Minibinder design against a cyanobacterial VapC toxin

The target is a type II toxin-antitoxin system VapC family toxin from Cyanophyceae.

Target sequence: MYLLDTNHCSALIFGDSLIIDHAKSAGESNLAISVVTEGELLYMAENSQKIADNLRIIEDFIADISIYDINDSVSHIYAKLKAKIMDKFAPKERNKRRKTKITDLGIGENDLWIAATAIENNLIVVSRDSDFQKIKQAWDFSLENWHINE

Starting binder: NSSSYTSSQIRLVMMLAKIGISRFRMYVANDPSESVIEQIREMKSEVTEVLQEDLSEEEREELEEQREALSELAEEARRKIQ

All structures and outcomes here are computed, not measured, and come from scoring predicted interfaces.

The first candidate carries Ser8Asn, Met15Val and Asn30Leu. Binder Ser8 rests on target Gly27 and Met15 on target Asp64, while Asn30 grazes target Lys50 and Asp53. The mutations are predicted to weaken binding greatly. Asn8 adds a hydrogen bond to target Ser29 and Leu30 meets Lys50, but binder Met26 loses target Ile57. That loss, or the shorter side chain at 15, may outweigh the gains.

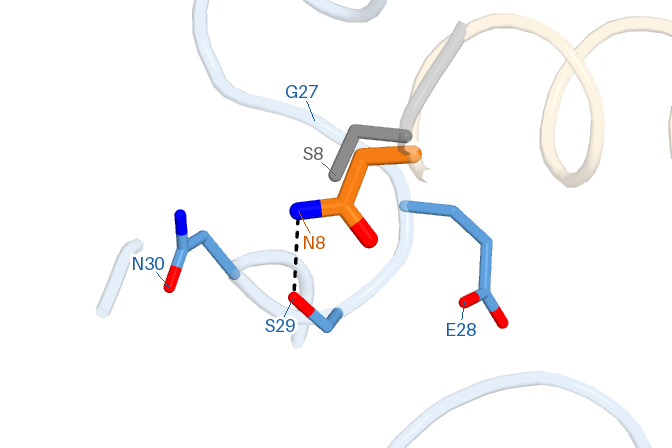
Ser8Asn near target Gly27 and Ser29, with the old side chain gray, the new one orange and target residues blue. Dashes in these pictures mark polar contacts in a single prediction; the description keeps to bonds found in a majority of the models.

The starting design, still the parent, next receives Gln9Asp, Lys18His and Met26Lys. Gln9 brushes target Lys24, Lys18 forms a salt bridge with target Asp64, and Met26 lies against target Lys50, Asp53 and Ile57. This candidate is far inferior by the score and has no reliable pose. Histidine probably weakens the bridge, and Lys26 may repel Lys50.

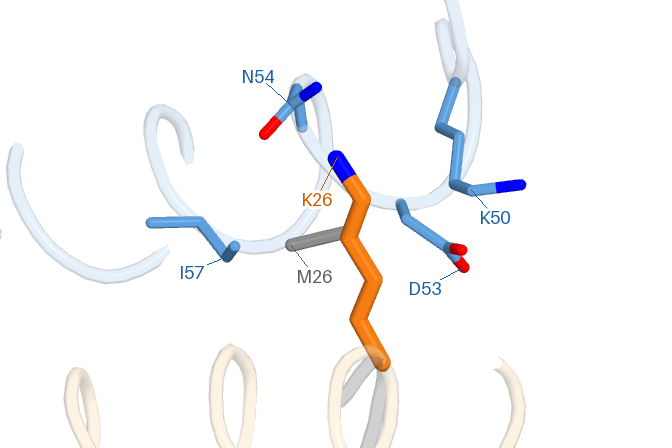
Met26Lys, overlaid on the parent's pose, near target Lys50, Asp53 and Ile57.

Leu12Met, Ile19Val and Glu46Asp follow. Binder Leu12 touches target Ala23, Lys24 and Glu28; Ile19 touches target Ile13, Asp60 and Phe61; and Glu46 pairs with Lys24. The set is predicted to strengthen binding and becomes the parent. Met12 trades Lys24 for target Gly27 and Leu31, while Val19 and Asp46 keep their predecessors' partners. Binder Ser8 gains hydrogen bonds to target Glu28 and Ser29. Flexible methionine may let the helix settle better, though no mutation can be credited alone.

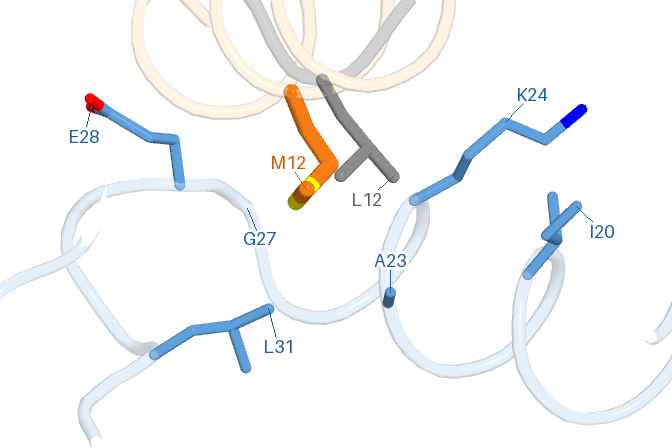
Leu12Met among target Ala23, Lys24, Gly27, Glu28 and Leu31.

Ser8Thr, Met12Tyr and Arg23Ile alter that serine and methionine, plus an arginine that hydrogen-bonds to the backbone of target Ile13 and leans on target Phe14. Binding is predicted to diminish sharply. The pose is uncertain, but tyrosine may crowd the site, and an isoleucine side chain cannot donate a hydrogen bond.

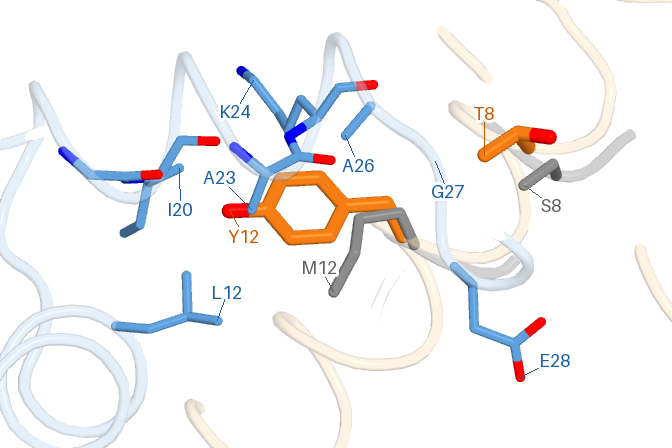
Met12Tyr and Ser8Thr, overlaid on the parent's pose, near target Ala23, Gly27 and Glu28.

Another candidate combines Arg11Ser, Leu16Tyr and Arg23Phe. Arg11 forms a salt bridge with target Glu28, Leu16 contacts target Leu12, Ile20 and Lys24, and Arg23 holds the target Ile13 backbone. By the score it is far inferior, with no dependable placement. Giving up both arginines' polar contacts is a plausible cause.

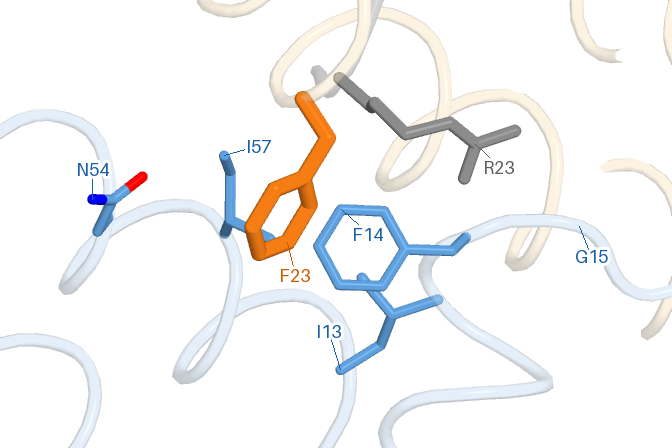
Arg23Phe near target Ile13, Phe14 and Ile57.

Ser8Asn, Arg11Asn and Arg23Trp change two binder residues that engage target Glu28 and one beside target Phe14. They are predicted to weaken binding severely. Asn8 keeps the hydrogen bonds and Trp23 lies against target Ile13, Phe14 and Ile57, but the Glu28 bridge and Ile13 backbone bond disappear. Binder Ser22 also loses its bond to target Asp60, and binder Asp46 approaches the like-charged target Asp21. Extra packing apparently cannot offset these polar costs.

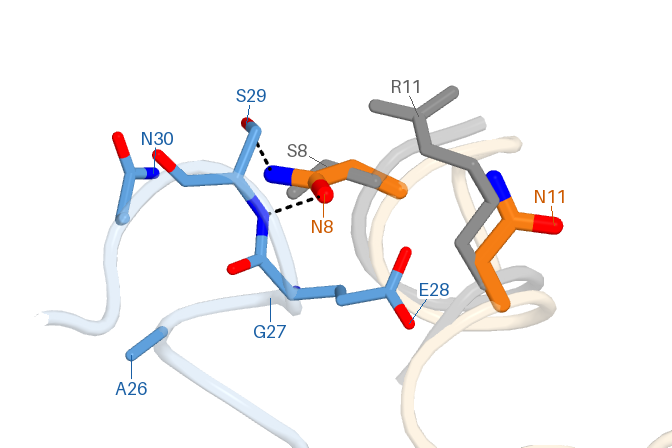
Ser8Asn and Arg11Asn beside target Gly27, Glu28 and Ser29.

Next come Met12Lys, Val19Phe and Asn30Gln, at positions touching target Leu31, Phe61 and Lys50, respectively. The result is far inferior by the score, and its contacts cannot be modelled confidently. Lysine may bring charge into a partly nonpolar site, and phenylalanine may overfill a space that accepts valine or isoleucine.

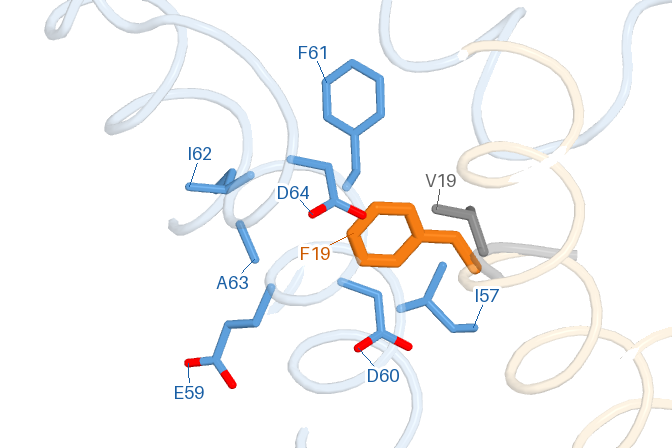
Val19Phe, overlaid on the parent's pose, near target Asp60 and Phe61.

Ser7Pro and Glu59Gln, at binder positions without steady target contacts, accompany Met26His, where methionine spans target Lys50, Asp53 and Ile57. The combination is predicted to diminish binding. His26 retains only Lys50, which binder Asn30 no longer touches. The ring probably covers this surface less well, although proline could also affect the helix.

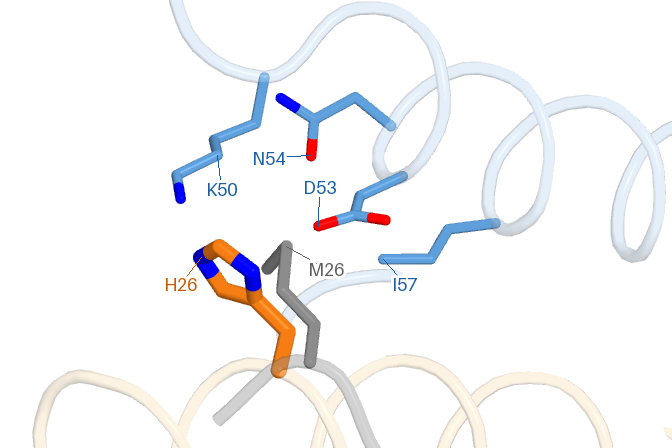
Met26His near target Lys50, Asp53 and Ile57.

Arg11Asp, Lys18Arg and Asn30Phe replace the binder's salt-bridge partners for target Glu28 and Asp64, and a neighbour of target Lys50. Binding is predicted to weaken greatly, and no trustworthy pose emerges. Repulsion between Asp11 and Glu28 is a likely contributor, and could mask the effect of the conservative change at 18.

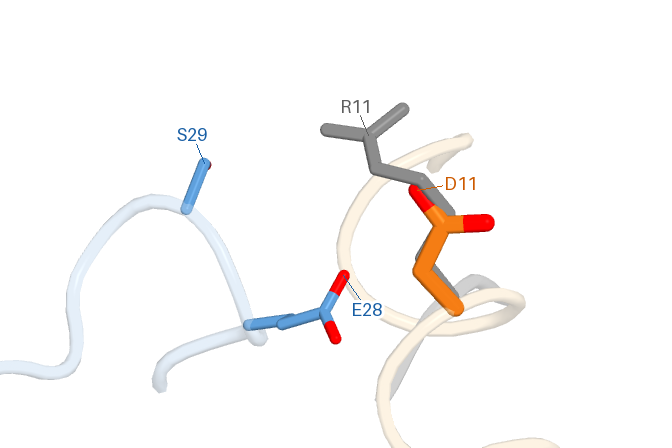
Arg11Asp beside target Glu28 and Ser29.

With Arg11His, Met15Asp and Met26Arg, the affected contacts include the bridge to target Glu28, Met15's packing against target Phe61 and Asp64, and Met26's against target Lys50. This candidate scores as far inferior. Its placement is unresolved, but Asp15 near Asp64 and Arg26 near Lys50 would each bring like charges together.

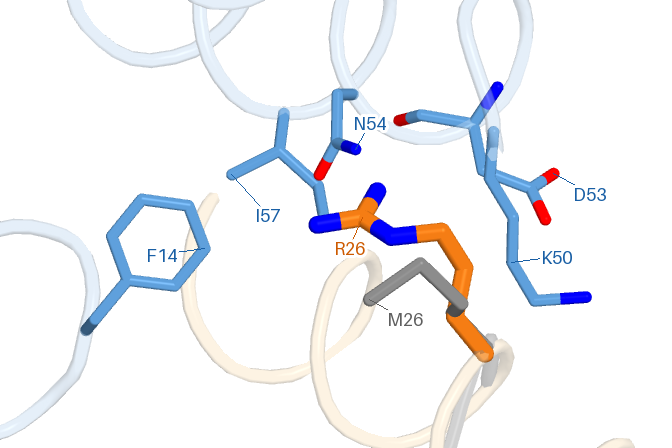
Met26Arg, overlaid on the parent's pose, near target Lys50, Asp53 and Ile57.

Met12Ala, Met15Val and Tyr27Asn shorten three binder side chains. Met12 reaches target Leu31, Met15 reaches target Phe61, and Tyr27 only skims target Phe14. The candidate is inferior by the score. Ala12 loses target Ala23 and Leu31, Val15 keeps only target Asp64, and Asn27 has no steady partner. Reduced nonpolar contact probably explains the decline.

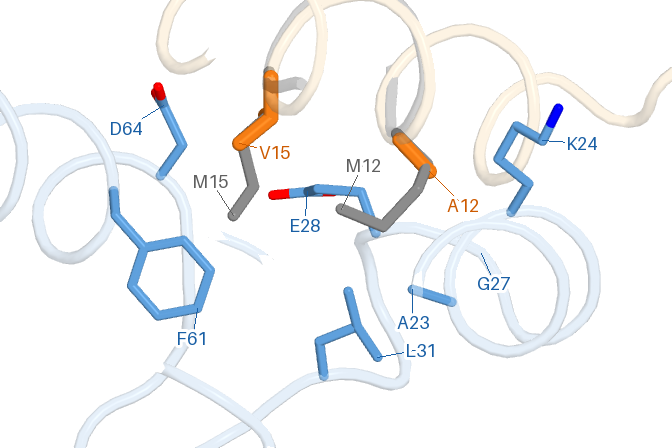
Met12Ala and Met15Val near target Ala23, Leu31, Phe61 and Asp64.

Arg11Tyr, Met12Arg and Asn30Met revisit positions contacting target Glu28, Leu31 and Lys50, respectively. Together they are predicted to diminish binding steeply, leaving the pose in doubt. Tyrosine cannot supply the salt bridge, and an arginine one position along seems not to compensate.

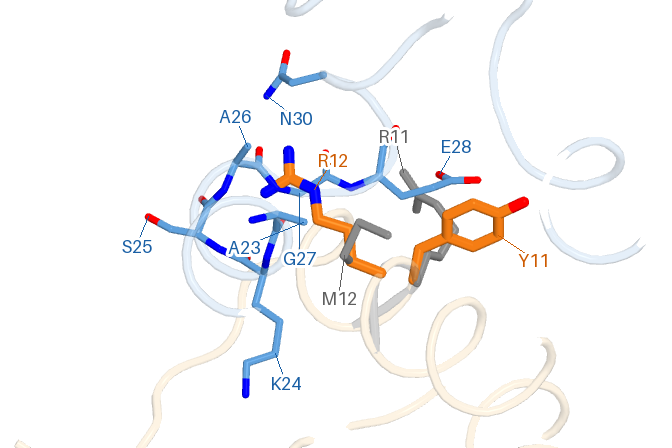
Met12Arg and Arg11Tyr, overlaid on the parent's pose, near target Ala23, Lys24 and Glu28.

Met12Gly, Arg23Ser and Met26Val replace long side chains that reach target Leu31, Phe14 and Ile57, respectively. The score marks this candidate as far inferior, and it cannot be placed reliably. The smaller residues probably fall short of those surfaces, and glycine may loosen the helix.

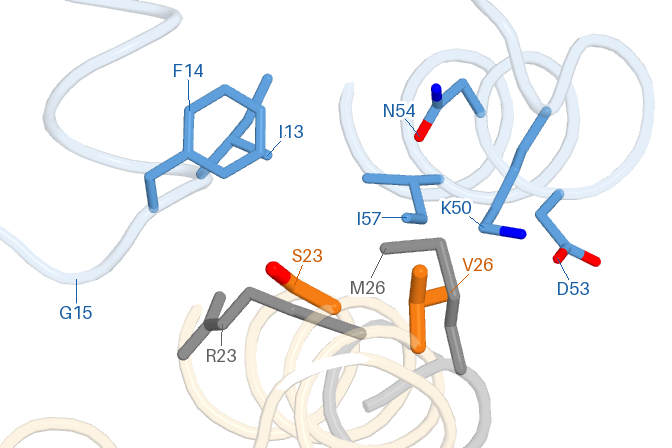
Met26Val and Arg23Ser near target Ile13, Phe14, Lys50 and Ile57.

Met15Ile arrives with Val28Ile and Ser56Thr. Met15 lies against target Phe61 and Asp64, while binder Val28 and Ser56 make no steady target contact. The mutations are predicted to boost binding, and all three pass into the new parent. Ile15 touches target Glu28 and Asp64, binder Asp46 adds packing against target Lys24, and binder Ser22 leaves target Ile57. Ile28 and Thr56 stay off the interface, suggesting a better fit at 15, but that mutation is not isolated and the contacts do not clearly explain the gain.

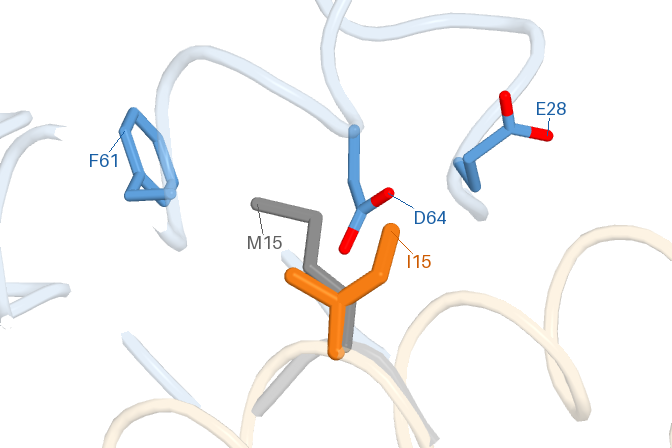
Met15Ile among target Glu28, Phe61 and Asp64.

Gln9Ser, Val19Phe and Arg23Gln are tried on this parent. Gln9 and Arg23 hydrogen-bond to the target backbone at Ser25 and Ile13, and Val19 sits against target Ile13, Asp60 and Phe61. Binding is predicted to weaken sharply, with no settled pose. The shorter polar residues may miss their backbone partners, and phenylalanine may again be too bulky.

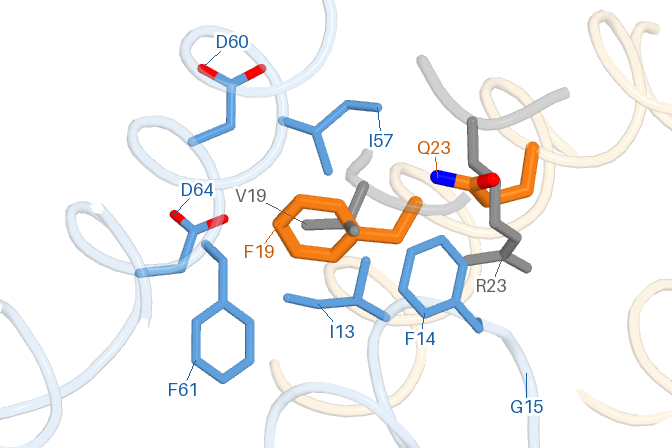
Val19Phe and Arg23Gln near target Ile13, Phe14, Asp60 and Phe61.

Met12Trp, Arg23Leu and Asp46Gln involve the packing against target Leu31, the backbone bond to target Ile13 and the salt bridge with target Lys24. This combination is far inferior by the score. Its new contacts are uncertain, but crowding by tryptophan and the loss of both charged groups could contribute.

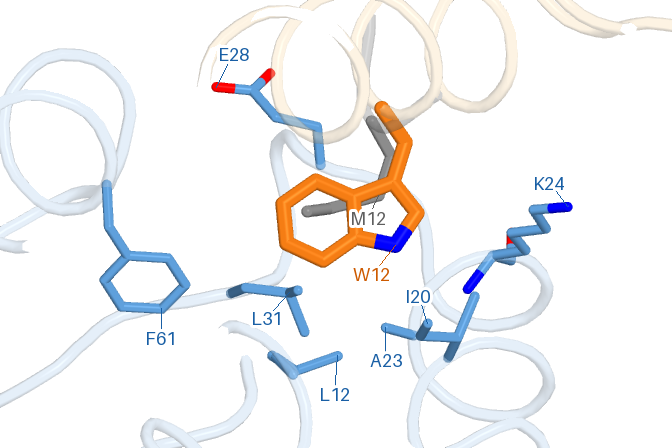
Met12Trp near target Ala23, Glu28 and Leu31.

Met12Lys, Ser22Trp and Asn30Asp change the methionine beside target Leu31 and two residues that hydrogen-bond to target Asp60 and Lys50. They are predicted to diminish binding greatly, and the binder has no convincing placement. Aspartate might suit Lys50, so charge at 12 or bulk at 22 seems the likelier cause.

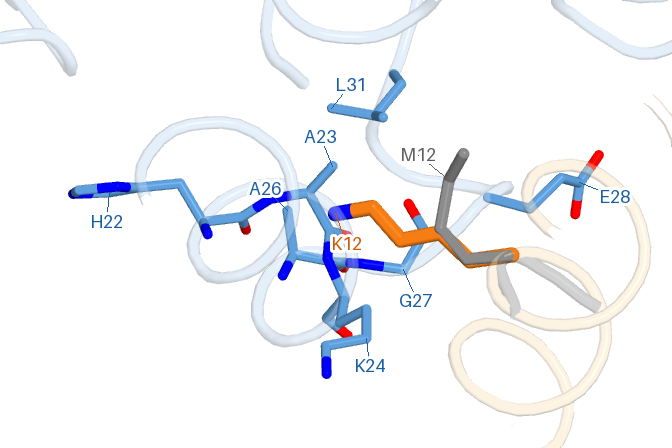
Met12Lys, overlaid on the parent's pose, near target Ala23, Glu28 and Leu31.

The best design carries Leu12Met, Met15Ile, Ile19Val, Val28Ile, Glu46Asp and Ser56Thr. It is far superior to the start by the score, and its interface is confidently predicted.

Final binder: NSSSYTSSQIRMVMILAKVGISRFRMYIANDPSESVIEQIREMKSDVTEVLQEDLTEEEREELEEQREALSELAEEARRKIQ

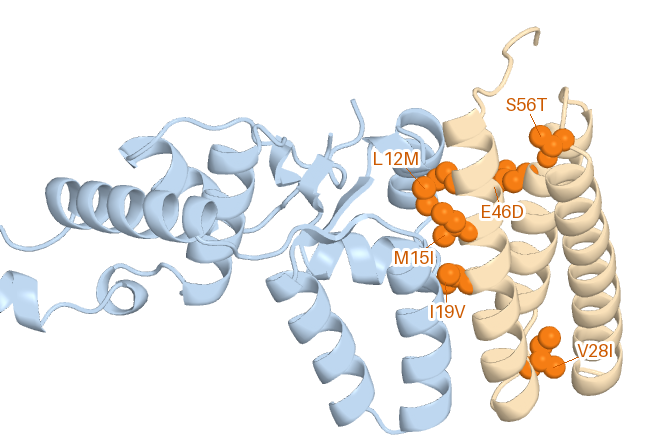
The final complex, with the target pale blue, the binder pale orange and side chains that differ from the start as orange spheres.

The predictions favor a binder whose first helix presents medium-sized nonpolar side chains: Met12 toward target Ala23 and Leu31, Ile15 between target Glu28 and Asp64, Leu16 on target Leu12, Val19 against target Ile13 and Phe61, and Met26 reaching target Ile57. Around these they favor complementary charges, with binder Arg11, Lys18 and the second helix's Asp46 meeting target Glu28, Asp64 and Lys24. Hydrogen bonds from binder Ser8, Gln9, Ser22, Arg23 and Asn30 complete the interface.

The predictions disfavor aromatic, charged or tiny residues at binder position 12, phenylalanine at 19, acids at 11 or 15, and bases at 26. Every candidate replacing binder Arg11, Arg23 or Asn30 scores far below its parent, so these are sensible to keep. Because mutations always come in threes, each preference is an inference from combinations.